Residue replacements in a minibinder against thioredoxin-disulfide reductase

The target is thioredoxin-disulfide reductase: MQTRYSETAPDRAELDALGGPVLVEFGTNWCGFCRAAQAPLAQAYADHPEVRHVKVEDGPGRRLGRSFGVKLWPTLVFMRDGKELARVVRPVDAGEIADGFARIDPPAA

The starting binder is: GPLSPAEREALAQRLFDEFAGDQDALEEIMGALPKGSSREEIEAVARRVMERRLRERGYESVLELVFRIFLRSEMLRDIIRRNQQ

Co-folded model of the target and the binder:
Amino acid sequence: MQTRYSETAPDRAELDALGGPVLVEFGTNWCGFCRAAQAPLAQAYADHPEVRHVKVEDGPGRRLGRSFGVKLWPTLVFMRDGKELARVVRPVDAGEIADGFARIDPPAA
Amino acid sequence: GPLSPAEREALAQRLFDEFAGDQDALEEIMGALPKGSSREEIEAVARRVMERRLRERGYESVLELVFRIFLRSEMLRDIIRRNQQ
Repeated sequence: MQTRYSETAPDRAELDALGGPVLVEFGTNWCGFCRAAQAPLAQAYADHPEVRHVKVEDGPGRRLGRSFGVKLWPTLVFMRDGKELARVVRPVDAGEIADGFARIDPPAA
Repeated sequence: GPLSPAEREALAQRLFDEFAGDQDALEEIMGALPKGSSREEIEAVARRVMERRLRERGYESVLELVFRIFLRSEMLRDIIRRNQQ
């Protein structure tokens, strides 16, 4: 799990071409809600260690965040095979995040 | 009853956190600023945006507390950095 939001990001086409489950996390390193979300995220992520984590800085002129219409930080976009299946905004506990993971990385049948 | 000073500061901190984590708020500030604006110009624009948003929610009375938090914040430093890029 990455600890900092990257100033560089894949373009949308590169992101959409990734196979399997992907979590895309938008925010800033100084955002209070972003910092508050890290512990619950780590808790939920422990059950889904193979989900790819793309952690990117957002703001004006950041094309990836604009392409997802991100308004509030942090925003967690749960994707599988290039398709957004869920998103969670400003999570308050690990349960909301775990539900998102389950959508893209469900338990084996 | 009326809020204690500590309760007012906690409220101001929550309101600042909401403001600082809002893409539309950052976009509004940066969209109103020419490249290379002075720190004073940046502060004035941010204060204007902050005042309007607080007034809309009925929190104008804590504007000075919220703005004081902003002045010490990494958000202000980040706005300055982005404005110079």

All structures and outcomes here are computed predictions, not laboratory measurements.

Say we change the binder's glutamate 18 to arginine. Is a gain, a loss or no real change in binding predicted? A large loss against the reference, the best design so far, here the starting binder. In helix 1, Glu18 rests against target Phe33 and forms a backbone hydrogen bond to target Arg90. With arginine, the binder cannot be placed reliably, perhaps because a positive charge is unwelcome near Arg90.

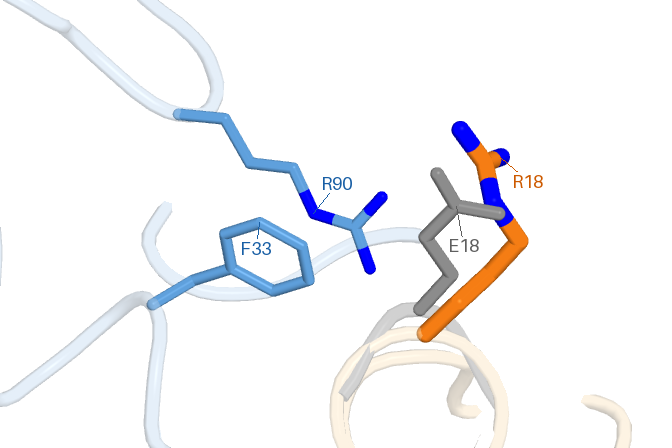
Glutamate 18 to arginine, with the old side chain gray, the new one orange, and target Phe33 and Arg90 blue. Dashes in these pictures mark polar contacts in a single prediction; only those that persist from model to model count as bonds in the text.

How should a variant with glutamate 18 to aspartate, glycine 21 to glutamine and glutamine 23 to tryptophan rank in predicted binding? Below the reference. Asp18 has no lasting contact. Gln21 touches target Phe33 but lacks glycine's backbone hydrogen bonds to target Trp73 and Arg90, while Trp23 reaches target Pro60 but loses the backbone bond to target Lys71. Neighboring contacts shift too, and the new ones apparently do not make up for those lost.

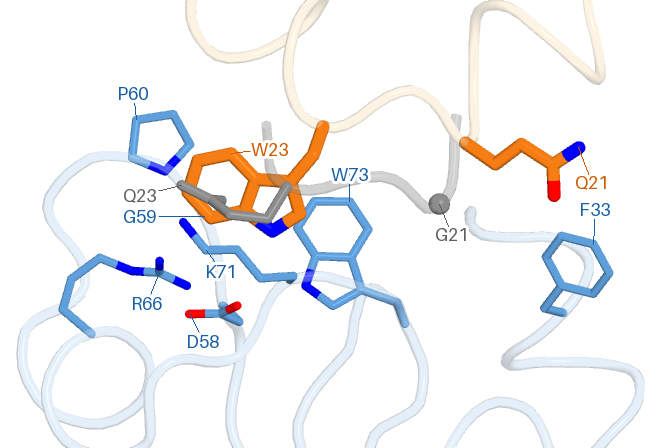
Glutamine 23 to tryptophan and glycine 21 to glutamine, with target Phe33, Pro60, Lys71 and Trp73.

Is the arginine 82 to tryptophan variant predicted to bind more tightly than the reference? No, far more weakly. Arg82, in helix 5, forms a salt bridge with target Glu57 and a hydrogen bond to the backbone of target Asp58. Tryptophan cannot supply that charge pairing, which may be why no dependable binding arrangement emerges.

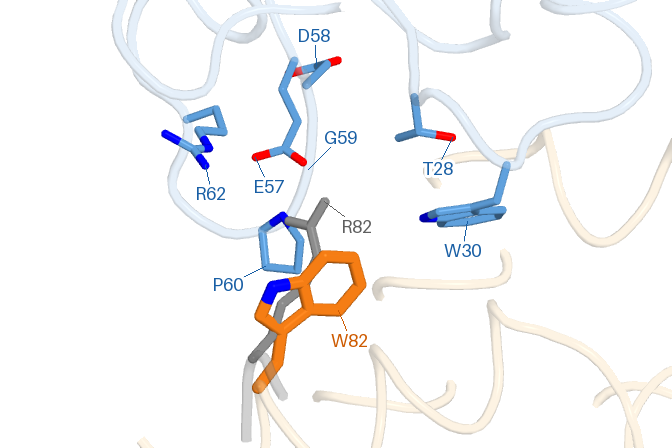
Arginine 82 to tryptophan, with target Glu57, Asp58 and Arg62.

Is it true that glutamine 23 to asparagine would leave predicted binding unaffected? No, it would rise. At the start of helix 2, Asn23 keeps the packing against target Gly59, Lys71 and Trp73 and the backbone hydrogen bond with Lys71. It gives up target Arg66, while binder Glu27 gains contact with target Pro60. The shorter amide may let the helix settle more snugly. This variant becomes the reference.

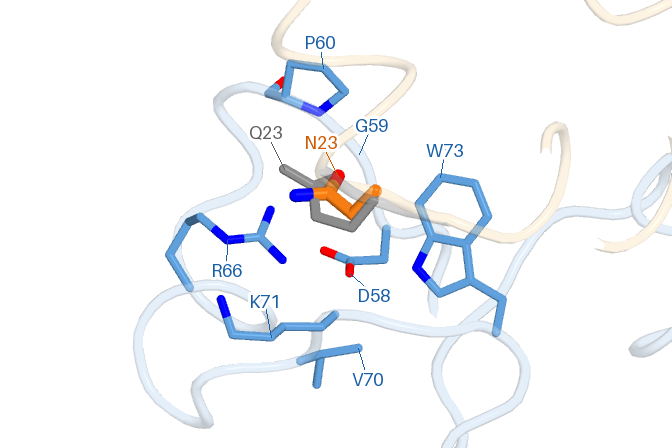
Glutamine 23 to asparagine, with target Gly59, Arg66, Lys71 and Trp73.

Say we change alanine 20 to leucine. Is the prediction a gain, a loss or no real change? A large loss. Ala20, in helix 1, only grazes target Trp30 and Trp73, yet with leucine the binder's placement becomes uncertain. Such faint contacts do not explain the drop.

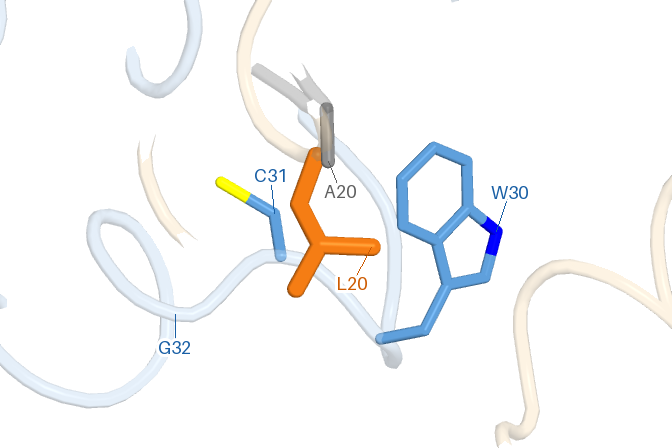
Alanine 20 to leucine, with target Trp30, Cys31 and Gly32.

Where should aspartate 24 to glutamine rank in predicted binding? Far below the reference. Asp24, in helix 2, forms a salt bridge with target Lys71, whereas neutral glutamine hardly meets that lysine. Losing the attraction between opposite charges is the likely cost.

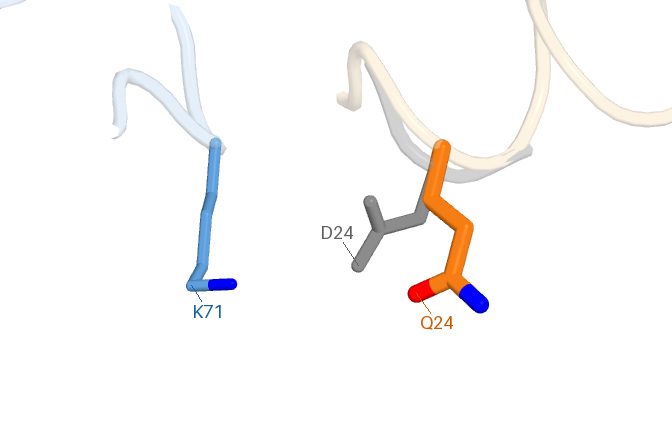
Aspartate 24 to glutamine, with target Lys71.

Is the tyrosine 59 to leucine variant expected to bind more tightly than the reference? No, predicted binding is weaker. Neither residue makes a stable contact with the target from this binder loop, so the interface offers no explanation.

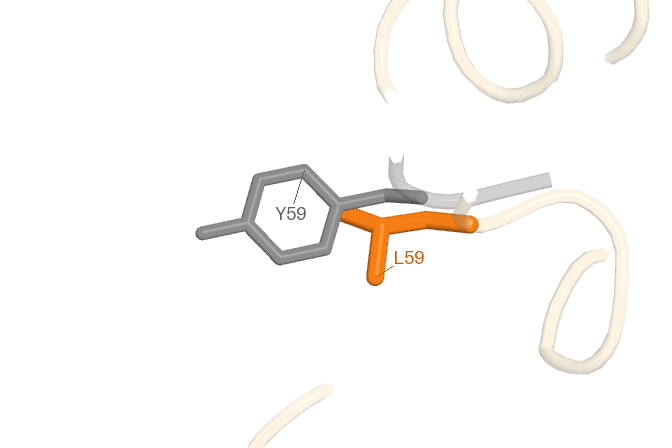
Tyrosine 59 to leucine, with no target residue near enough to draw.

Would glutamate 40 to alanine, serine 61 to alanine and glutamate 74 to phenylalanine together leave predicted binding unaffected? No, it would rise. Binder positions 40, in helix 3, and 61, in a loop, have no lasting target contact before or after. In helix 5, Phe74 lies against target Trp30 as glutamate did, and binder Arg81 gains a salt bridge with target Glu7. An aromatic ring plausibly suits tryptophan better than a carboxylate does, though this trial does not isolate it. All three replacements enter the reference.

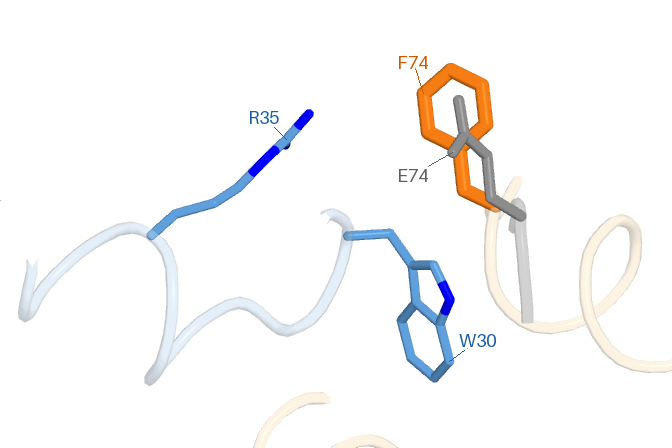
Glutamate 74 to phenylalanine, with target Trp30 and Arg35.

Say we introduce glutamate 18 to glutamine, aspartate 22 to asparagine and asparagine 23 to glutamine. Gain, loss or no real change in predicted binding? A loss. Gln18 stays on target Phe33 but drops the backbone bond to target Arg90, and Asn22, in a loop, keeps contact with target Leu72. Gln23 again reaches target Arg66, which loses its salt bridge with binder Glu27. Undoing the earlier gain at position 23 probably contributes, but removing the negative charges could also matter.

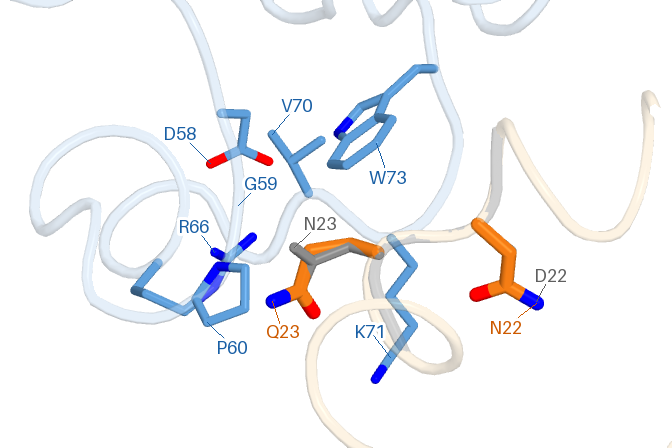
Asparagine 23 to glutamine and aspartate 22 to asparagine, with target Gly59, Arg66, Lys71 and Trp73.

How should a variant with aspartate 17 to tryptophan, glutamate 18 to threonine and alanine 20 to leucine rank in modelled binding? Far below the reference. In helix 1, Trp17 meets target Gly32 instead of Phe33, Thr18 loses target Phe33 and Arg90, and Leu20 leans on target Trp30. Letting go of Phe33 may hurt, although Leu20 was already damaging on its own.

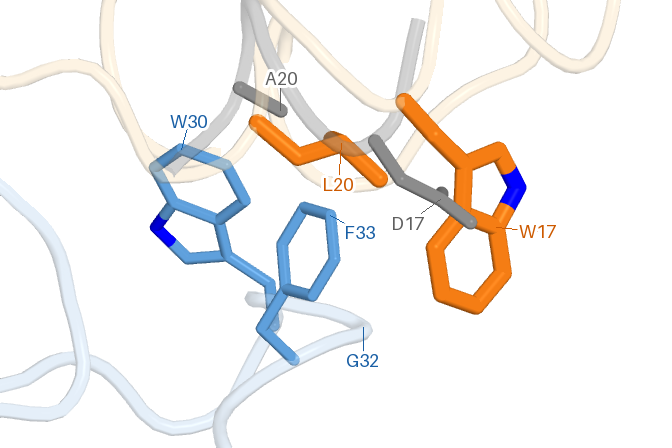
Alanine 20 to leucine and aspartate 17 to tryptophan, with target Trp30, Gly32 and Phe33.

Is a variant with glutamate 18 to glutamine, aspartate 24 to glutamate and leucine 26 to tyrosine predicted to bind more tightly? No, far more weakly than the reference. Gln18 preserves its contacts this time. Glu24 keeps the charge but loses the salt bridge to target Lys71, suggesting that length matters too. Tyr26, in helix 2, adds target Trp30 to its contacts with target Pro60 and Trp73. Meanwhile, binder Asp78, Arg81 and Arg82 lose polar links to target Trp30, Glu57 and Asp58, respectively, so the damage may extend to helix 5.

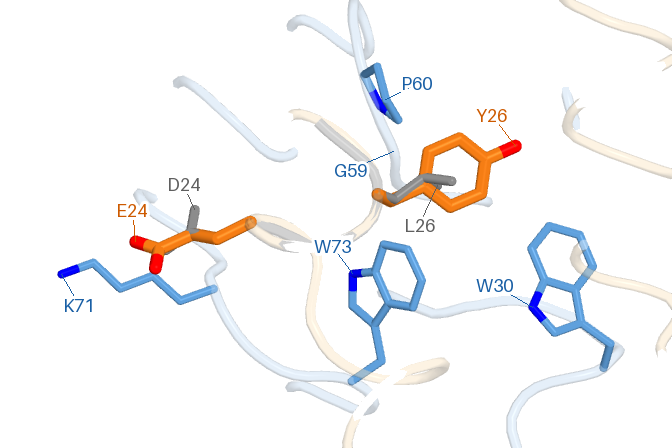
Leucine 26 to tyrosine and aspartate 24 to glutamate, with target Trp30, Pro60, Lys71 and Trp73.

Is it true that aspartate 24 to glutamate, leucine 26 to tyrosine and phenylalanine 74 to glutamate would leave predicted binding unaffected? No, it would drop. Tyr26 and Glu74 both touch target Trp30, but Glu24 again fails to pair with target Lys71. Binder Asp78 loses its hydrogen bond to Trp30, and binder Arg81 its salt bridge with target Glu57. The recurring losses cast suspicion on Glu24 and Tyr26 without separating them.

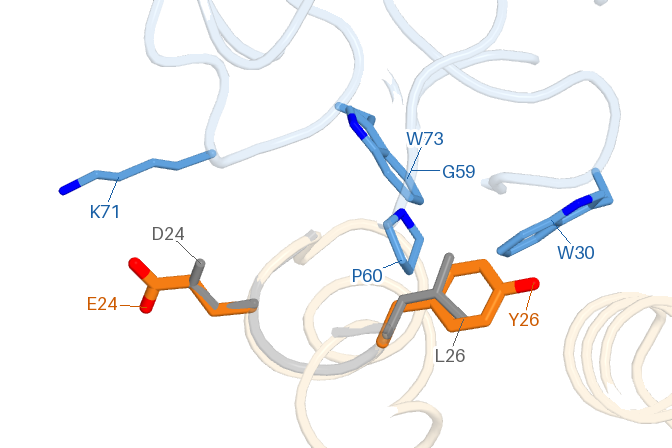
Leucine 26 to tyrosine and aspartate 24 to glutamate, beside target Trp30, Gly59, Pro60 and Lys71.

Say we change aspartate 17 to tyrosine. Should we expect a gain, a loss or no real change? A large predicted loss. Tyr17 keeps the contact with target Phe33 and adds target Gly32, so the contacts do not account for the result. Touching more of the target need not improve a design.

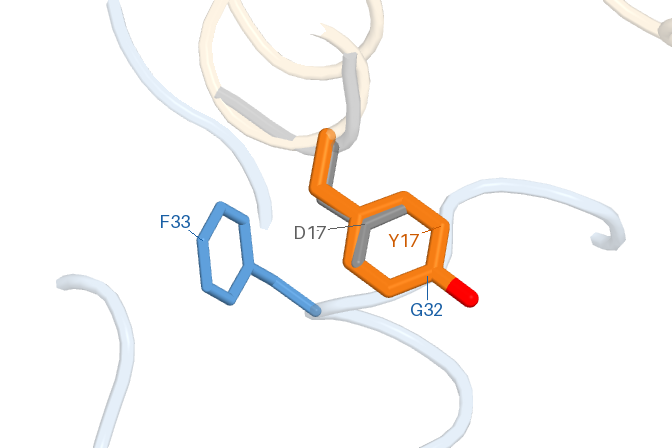
Aspartate 17 to tyrosine, with target Gly32 and Phe33.

Where should a variant with glycine 21 to phenylalanine, asparagine 23 to glutamate and glutamate 27 to phenylalanine rank in predicted binding? Far below the reference. Before the change, Gly21 and Asn23 make backbone hydrogen bonds to target Trp73, Arg90 and Lys71, and Glu27 pairs with target Arg66. Afterward there is no trustworthy model of the complex. Glycine may permit a close backbone approach that larger residues block, but any of these replacements could be responsible.

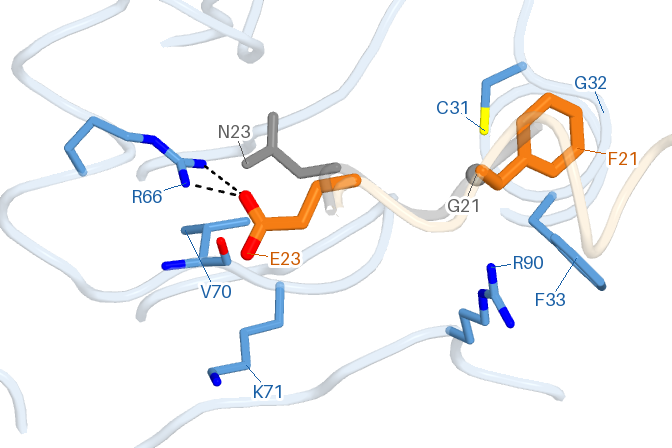
Asparagine 23 to glutamate and glycine 21 to phenylalanine, with target Phe33, Arg66, Lys71 and Arg90.

Is the leucine 76 to proline variant predicted to bind more tightly than the reference? Yes, it is. Neither residue steadily engages the target from this position in helix 5, and binder Glu27 loses its salt bridge with target Arg66, so the contacts leave the gain unexplained. Proline usually disturbs helices, and an effect on the binder's shape is possible. The replacement joins the reference.

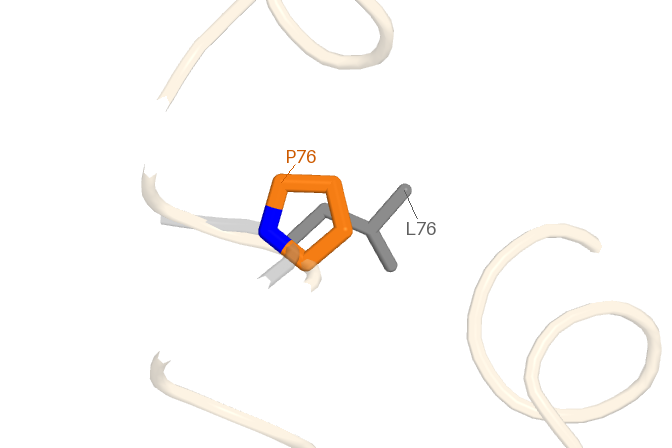
Leucine 76 to proline, with no target residue close enough to show.

Is it true that alanine 20 to phenylalanine would leave predicted binding unaffected? Yes, essentially, and the reference keeps alanine. Ala20 now sits against target Trp30, whereas Phe20 just brushes target Cys31 and Trp73. Since this large ring is tolerated, bulk alone seems not to explain leucine's earlier result, though the surrounding design has also changed.

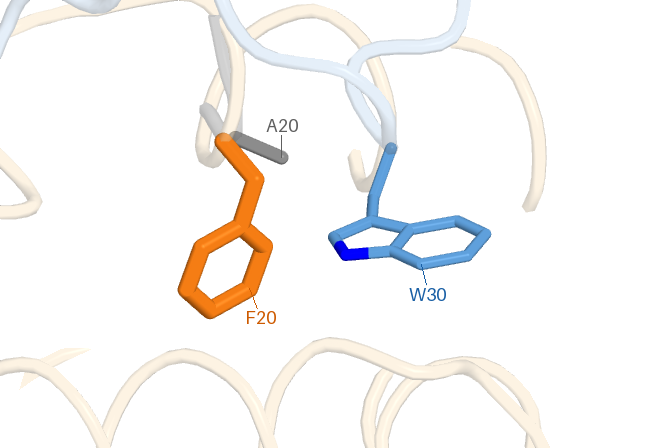
Alanine 20 to phenylalanine, with target Trp30.

Say we introduce asparagine 23 to lysine, leucine 26 to tyrosine and glutamine 85 to asparagine. Gain, loss or no real change in computed binding? A loss. Lys23 retains asparagine's contacts and adds a salt bridge with target Asp58 and a hydrogen bond to the backbone of target Val70. Tyr26 again reaches target Trp30, while the binder's terminal residue loses its faint contact with target Glu7 and Arg62. These mostly richer contacts do not explain the decline. Tyr26 is a recurring suspect, but has not been tested alone.

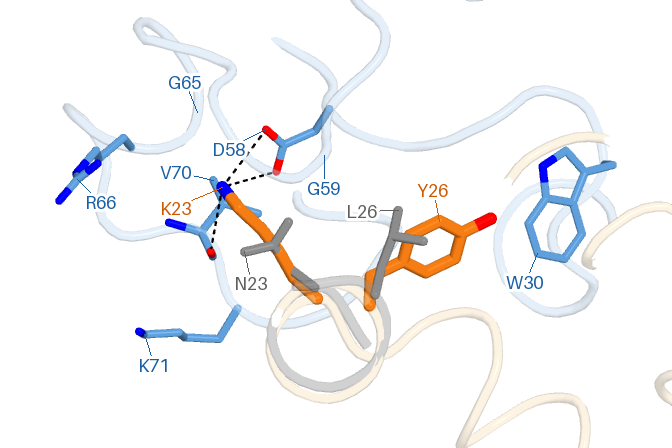
Asparagine 23 to lysine and leucine 26 to tyrosine, with target Trp30, Asp58, Val70 and Lys71.

How should arginine 81 to threonine rank in predicted binding? Level with the reference, which stays as it is. Threonine gives up the salt bridges to target Glu7 and Glu57. Binder Asp78 also loses its hydrogen bond to target Trp30, and binder Arg82 its packing against Glu57. However, the replacement removes a positive charge near target Arg62, and that relief may offset the losses.

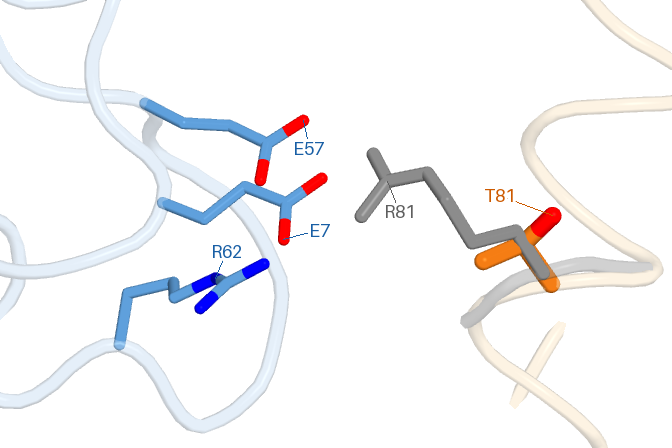
Arginine 81 to threonine, with target Glu7, Glu57 and Arg62.

The best design overall is: GPLSPAEREALAQRLFDEFAGDNDALEEIMGALPKGSSRAEIEAVARRVMERRLRERGYEAVLELVFRIFLRSFMPRDIIRRNQQ

It carries glutamine 23 to asparagine, glutamate 40 to alanine, serine 61 to alanine, glutamate 74 to phenylalanine and leucine 76 to proline. Its predicted binding is far better than the starting binder's, and its interface is modelled with confidence.

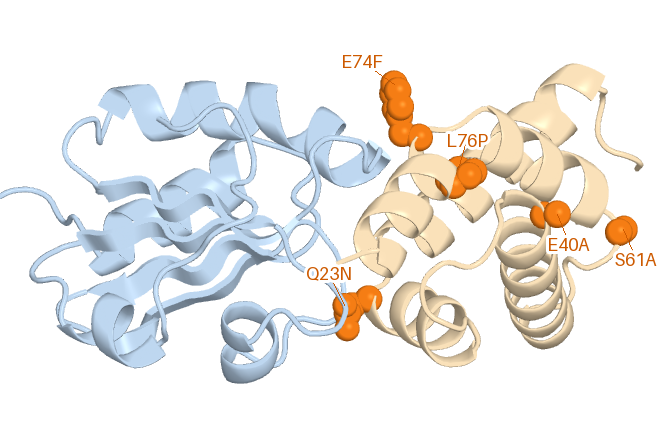
The final complex, with the target pale blue, the binder pale orange and side chains that differ from the start as orange spheres.

Against this target, the predictions favor a close backbone fit where binder helices 1 and 2 meet. That means glycine at 21 and asparagine's short amide at 23, bonding to the backbone of target Trp73 and Lys71. Around them, the preferred side chains are acidic: Asp17 and Glu18 against target Phe33, and Asp24 paired with target Lys71. Nonpolar Leu26 and Met30 of the binder cover target Pro60.

In helix 5, the favored design surrounds target Trp30 with nonpolar Phe74 and Met75 and hydrogen-bonding Asp78, and offers positive Arg82 to target Glu57. Binder Arg81 appears more dispensable. Away from the interface, the predictions prefer binder Tyr59 and Pro76, for reasons the contacts do not reveal.

They argue against tyrosine at 17, arginine at 18, leucine at 20, glutamine at 24 and tryptophan at 82. Large residues at 21, glutamate at 24 and tyrosine at 26 also look unfavorable, though that evidence comes only from combined replacements.